Designing a minibinder for the chaperone NapD

The target is the chaperone NapD from Pseudomonadota.

Target sequence: MRIASLVVRAKPEHFAELNETLGEIPGVEVHGASAENGRMVLCIEDGEGYSITDSILAVSLAEHVLGATLAYEYTDEGLELLEA

Starting binder sequence: SPAEERMLNMTKEDLVRVFEKAGKNGNRALRMLVAQAGGSARIIKAIHAAGASVVAKPAKTPEEHLDVFIEQFTKALKELKNQ

Every structure and binding effect described here is a computed prediction, and none has been measured.

Step 1. Problem: The binder's L30, in helix 3, rests against Y72 on a strand of the target. What happens when L30V shortens this side chain?

Solution: Predicted affinity is about the same, and the starting sequence remains the working design. V30 still meets the target's Y72, so the smaller hydrophobic group appears sufficient. Elsewhere, binder N27 gains contact with that ring as binder V55 loses it, and binder A56 trades contact with target V7 for a backbone hydrogen bond to target N37.

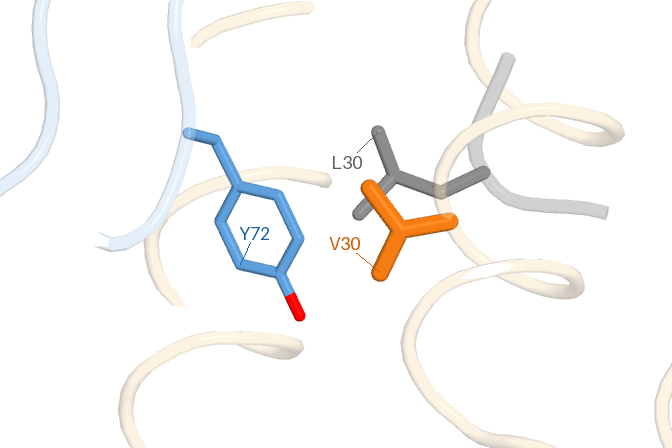
L30V beside target Y72, with the old side chain in gray, the new one in orange and the target in blue. Here and below, any dashes link polar atoms that lie close in one sampled model; only those that persist from model to model count as bonds in the text.

Step 2. Problem: In helix 4, the binder's A41 lies against M1, the target's first residue. How does the design respond to A41T, which adds a hydroxyl and a methyl group?

Solution: The variant scores below the working design and is set aside. It has no reliably predicted position on the target. Threonine branches right next to the backbone and suits helices less well than alanine, which may contribute to the loss.

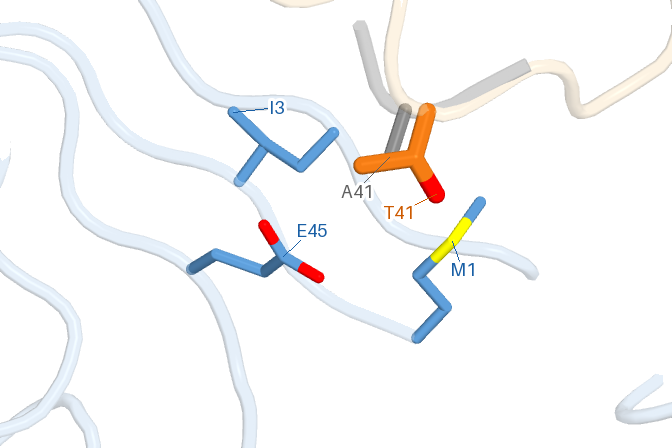
A41T with target residues M1, I3 and E45.

Step 3. Problem: L30F puts an aromatic ring where the binder's leucine touches target Y72. How does one ring fare beside another?

Solution: Predicted affinity is lower, so leucine stays. Aromatic rings can stack well, but this complex cannot be modelled with confidence. Since valine is tolerated here, a reasonable inference is that phenylalanine is too bulky or too rigid for the space.

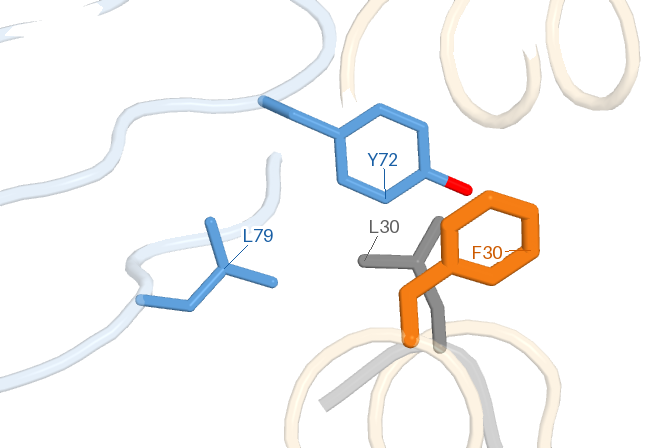
L30F with target residues Y72 and L79.

Step 4. Problem: What does A41P do at the helix 4 position where the binder's alanine meets target M1?

Solution: The change is predicted to be damaging and is dropped. No dependable binding arrangement emerges. Proline lacks the backbone hydrogen used in helical hydrogen bonds and restricts local geometry, so this result and the threonine one both suggest a preference for a small residue that fits easily into a helix.

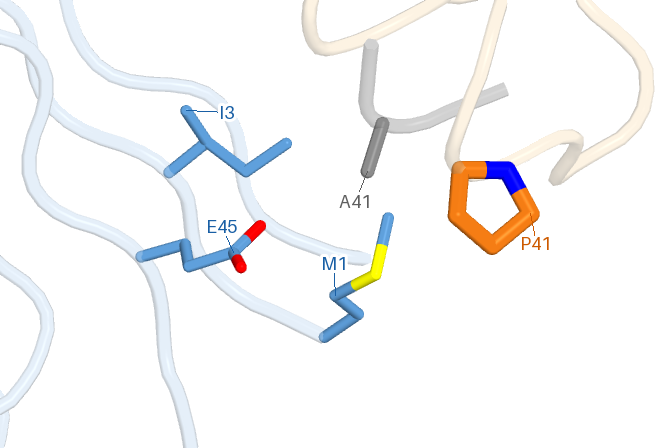
A41P near the target's M1, I3 and E45.

Step 5. Problem: The binder's S53, also in helix 4, only grazes target V41. What follows when S53M replaces the short polar side chain with a long, flexible, nonpolar one?

Solution: The result is a large predicted gain, and S53M enters the working design. M53 lies against the target's strand residues G32 and V41, probably covering surface that serine leaves open. Glycine has no side chain, so it leaves room for a partner's. Binder K57 also reaches target S34. The contacts of binder V55 and A56 shift as they do in step 1, where they bring no predicted benefit.

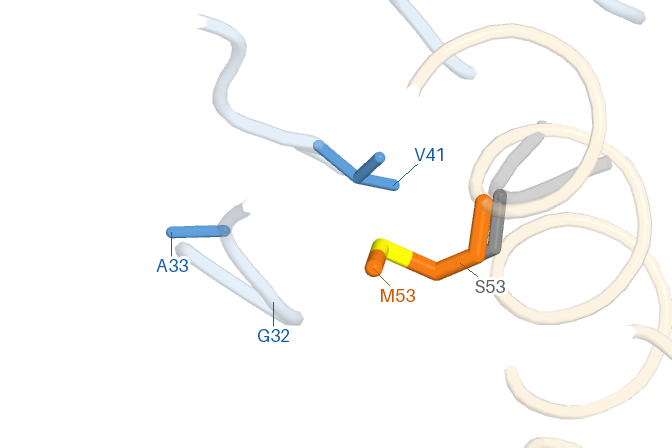
S53M with target residues G32, A33 and V41.

Step 6. Problem: With M53 in place, the binder's L30 still leans on target Y72. How does L30V fare in this setting?

Solution: This time it outperforms the working design in silico and is carried forward. V30 keeps the same partner, so the contacts do not explain the difference. A change that is neutral in one sequence can matter in a closely related one.

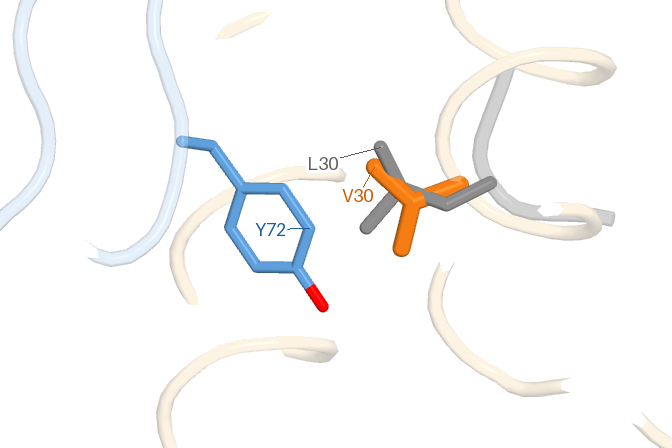
L30V next to the target's Y72.

Step 7. Problem: G51, in the binder's helix 4, makes only light contact with target Y72. What is the effect of giving it a branched hydrophobic side chain through G51I?

Solution: Predicted affinity is far lower, and glycine is retained. The binder can no longer be placed on the target with any certainty. Its helix probably passes so close to the tyrosine that an isoleucine has nowhere to go.

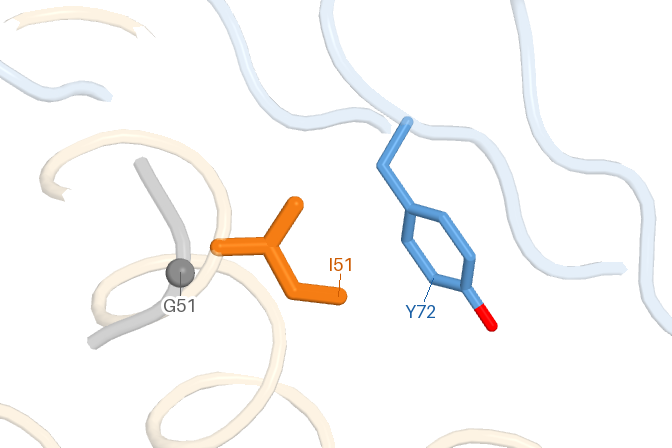
G51I beside target Y72.

Step 8. Problem: The binder's I44, in helix 4, nestles against I3 and Y74 on the target's strands. How does I44Q, which introduces a polar amide, compare?

Solution: It scores far below the working design and is discarded, with no trustworthy model of the complex. Isoleucine likely supplies an important hydrophobic contact here. A glutamine in the same place would have to shed water, perhaps without finding hydrogen bonds in return.

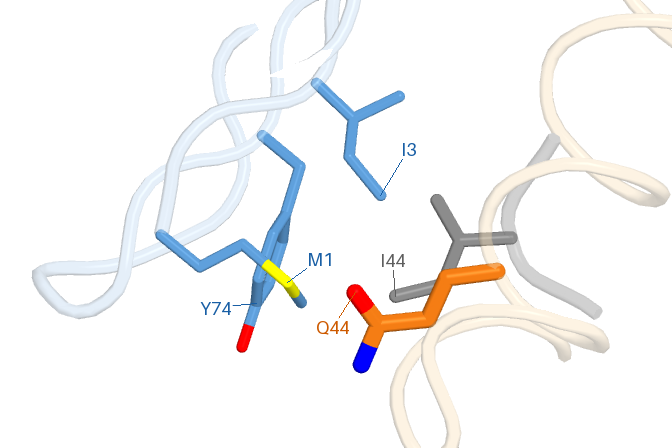
I44Q with target residues M1, I3 and Y74.

Step 9. Problem: The methyl group of binder A52, in helix 4, sits against target V41. What does the long, positively charged side chain of A52K bring?

Solution: It brings a large predicted loss, so alanine stays. The bound arrangement becomes uncertain. Lysine may crowd a spot where the helix runs close to the target's strands, and it could also bury a charge against a nonpolar surface.

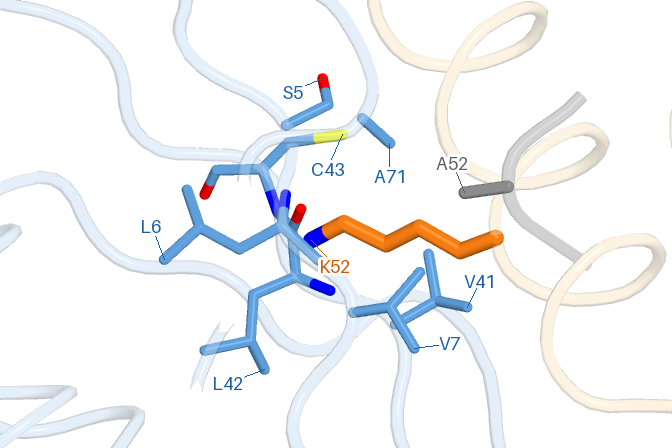
A52K, laid onto the earlier design's pose, with target residues including S5, V7, V41 and C43.

Step 10. Problem: One helical turn away, binder A49 touches target H31. How does the design fare when A49M lengthens this side chain?

Solution: The variant underperforms by a wide margin in silico and is not kept. M49 still touches the same histidine and gains no new partner, so the contacts alone do not account for the drop. One possibility is that alanine already fills the available room.

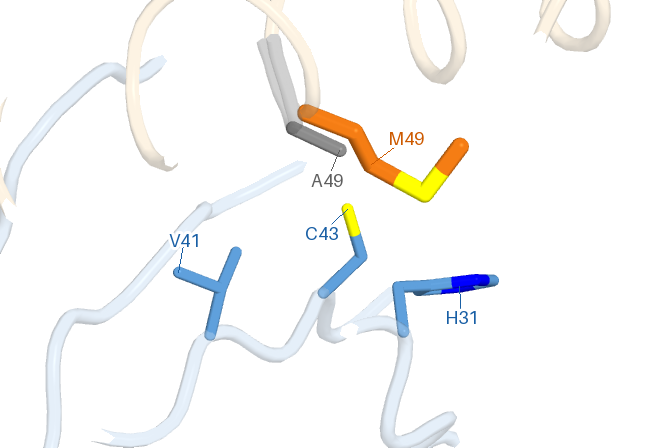
A49M with the target's H31, V41 and C43.

Step 11. Problem: A52Y replaces the binder alanine facing target V41 with an uncharged aromatic residue. What does the prediction make of it?

Solution: The change is predicted to be severely damaging and is rejected. As with lysine, no convincing docked structure results. Two chemically different large residues now give the same outcome, which points to size as the likely shared obstacle.

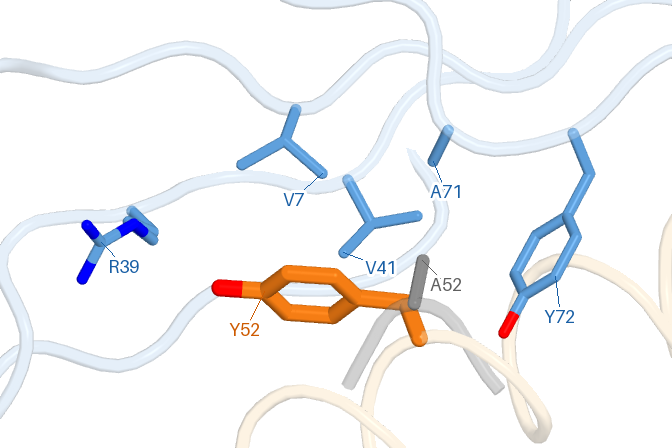
A52Y among target residues V7, R39, V41, A71 and Y72.

Step 12. Problem: In the working design, N27 of helix 3 forms a hydrogen bond with target Y72. What happens when N27Y exchanges its amide for a phenol ring?

Solution: The two designs score about level, and N27 stays. The new ring lies against the target's tyrosine in place of the hydrogen bond, while binder A56 loses its backbone hydrogen bond to target N37. The added packing may roughly offset what is given up.

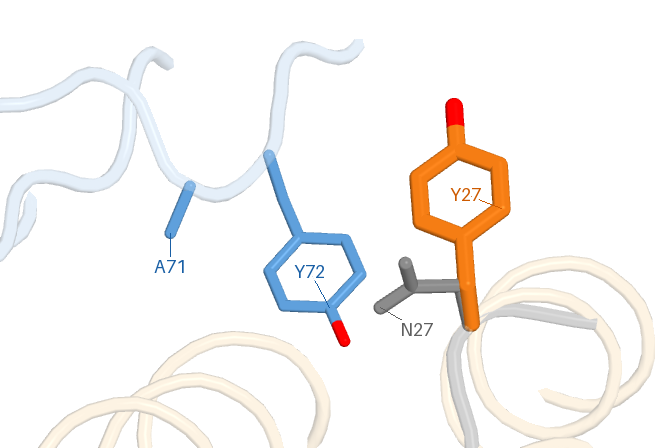
N27Y with target residues A71 and Y72.

Step 13. Problem: The binder's M53 covers target G32 and V41. How does M53I, with similar hydrophobicity and a different shape, compare?

Solution: Predicted affinity is much lower, and methionine keeps its place. I53 only brushes target V41 and no longer reaches G32. Contacts from binder A56 to target R39 and from binder K57 to target S34 also disappear. Taken with serine, this suggests that the site rewards reach and flexibility, and that hydrophobicity alone is not enough.

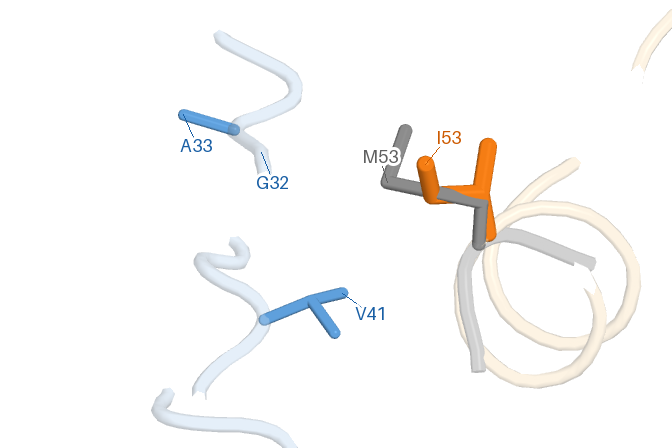
M53I beside the target's G32, A33 and V41.

Step 14. Problem: Binder P58, in the loop after helix 4, rests on target N37. What comes of P58G, which swaps the most constrained residue for the most flexible?

Solution: The variant scores above the working design and replaces it. G58 has little contact with target N37, but neighboring binder K57 now makes a backbone hydrogen bond to that residue and leaves target S34. A freer loop plausibly lets the backbone turn toward its new partner.

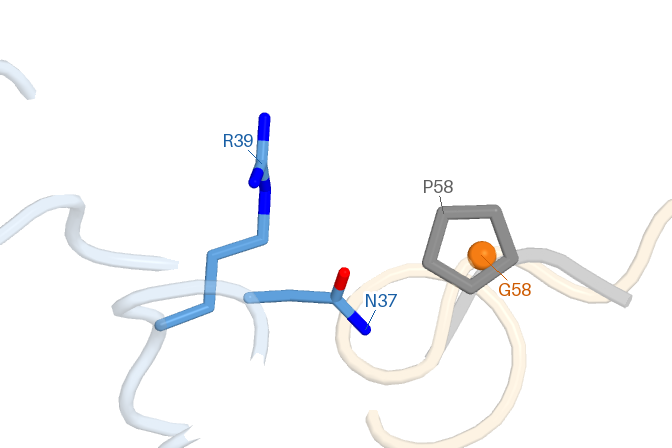
P58G with target residues N37 and R39.

Step 15. Problem: V55, near the end of the binder's helix 4, now contacts target V7. What does the extra carbon of V55I do?

Solution: The change is predicted to be tolerated, with no clear advantage, so valine remains. I55 meets the same target valine and adds no other partner. The extra bulk probably buries little additional surface.

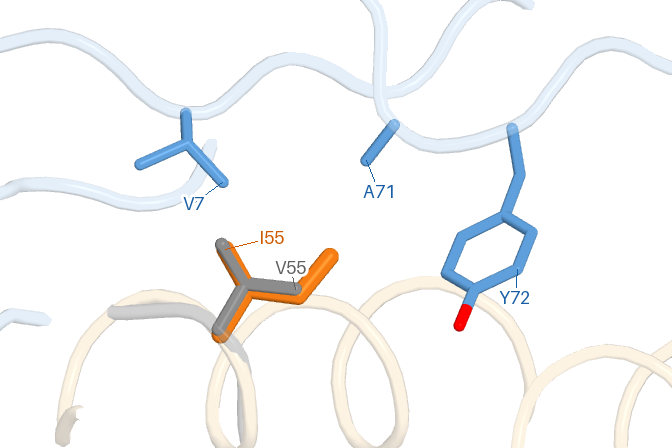
V55I near the target's V7, A71 and Y72.

Step 16. Problem: G26, in the binder's helix 3, has no consistent contact with the target. How does G26M affect the design?

Solution: It is predicted to be advantageous and joins the working design. M26 only skims target Y72, which is too little contact to explain the gain convincingly. Methionine favors helices much more than glycine does, so it may steady helix 3 and the nearby residues that face the target.

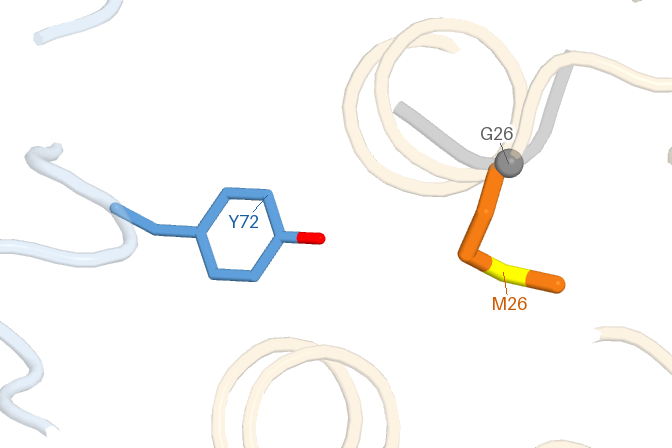
G26M beside target Y72.

Step 17. Problem: V55E places a negative charge where the binder's valine meets target V7. How does that play out?

Solution: Predicted affinity is essentially unchanged, and the working design keeps V55. Glutamate makes only glancing contact with target V7 and A71. With isoleucine also tolerated, this position probably lies at the rim of the interface, where a charge can stay in water.

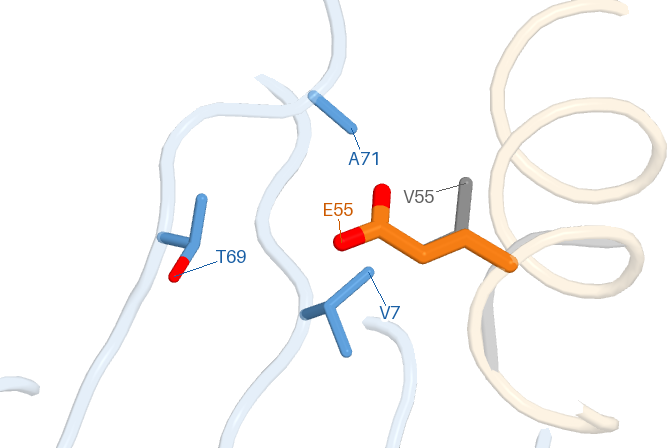
V55E with target residues V7, T69 and A71.

Step 18. Problem: Binder A56, in helix 4, touches target R39 and forms a backbone hydrogen bond to target N37. What results from adding a ring through A56Y?

Solution: The variant scores far below the working design and is left behind. Y56 keeps both interactions and also reaches target V7. However, binder V55 loses its contact with V7, and binder K57 loses its backbone hydrogen bond to target N37. The ring seems to win its contact by displacing its neighbors.

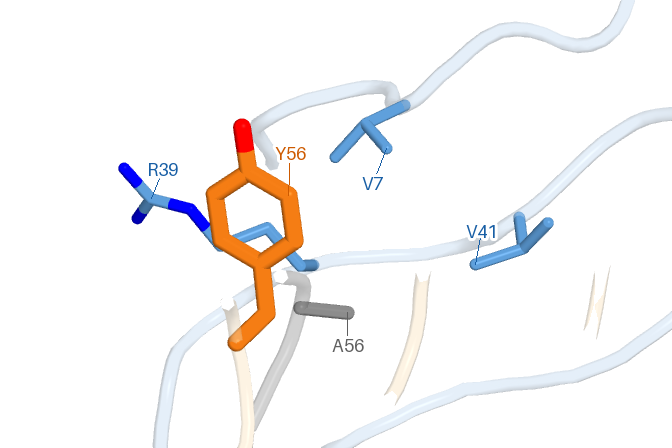
A56Y with the target's V7, R39 and V41.

The best design overall carries G26M, L30V, S53M and P58G. Its predicted affinity is far higher than that of the starting binder, and its interface is modelled with confidence.

Final binder sequence: SPAEERMLNMTKEDLVRVFEKAGKNMNRAVRMLVAQAGGSARIIKAIHAAGAMVVAKGAKTPEEHLDVFIEQFTKALKELKNQ

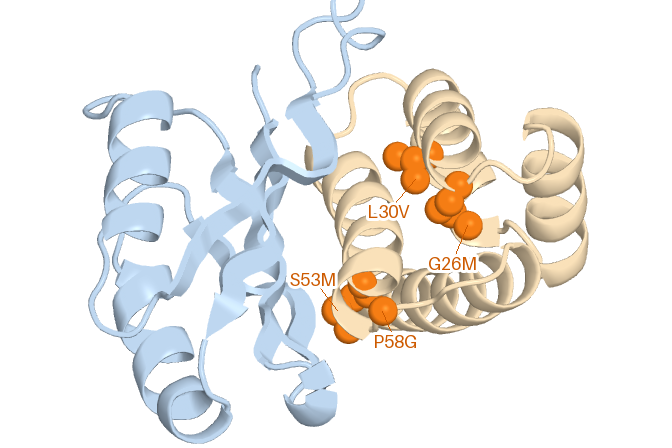
The whole final complex, with the target in pale blue, the binder in pale orange and the side chains that differ from the start as orange spheres.

For NapD, the predictions favor a helix laid closely across the target's strands, with hydrophobic side chains of the appropriate length. Binder I44 covers target I3 and Y74, while the long, unbranched M53 reaches target G32, A33 and V41. From helix 3, the compact V30 and V34 meet target Y72 and Y74, respectively.

Polar contacts complete the modelled interface. Binder K45 forms salt bridges with target E29 and E45, and binder H48 hydrogen bonds to target S5, although no step tests either position. The binder's A56 and K57 make backbone hydrogen bonds to target N37, the latter apparently helped by glycine at 58. Methionine is favored over glycine at binder position 26, possibly for helix stability, while positions 27 and 55 accept some variety.

The predictions also favor keeping binder A41, A49, G51, A52 and A56 small, since every larger replacement tried there lowers predicted affinity. They likewise argue against phenylalanine at 30, a polar residue such as glutamine at 44, and a short or branched side chain at 53.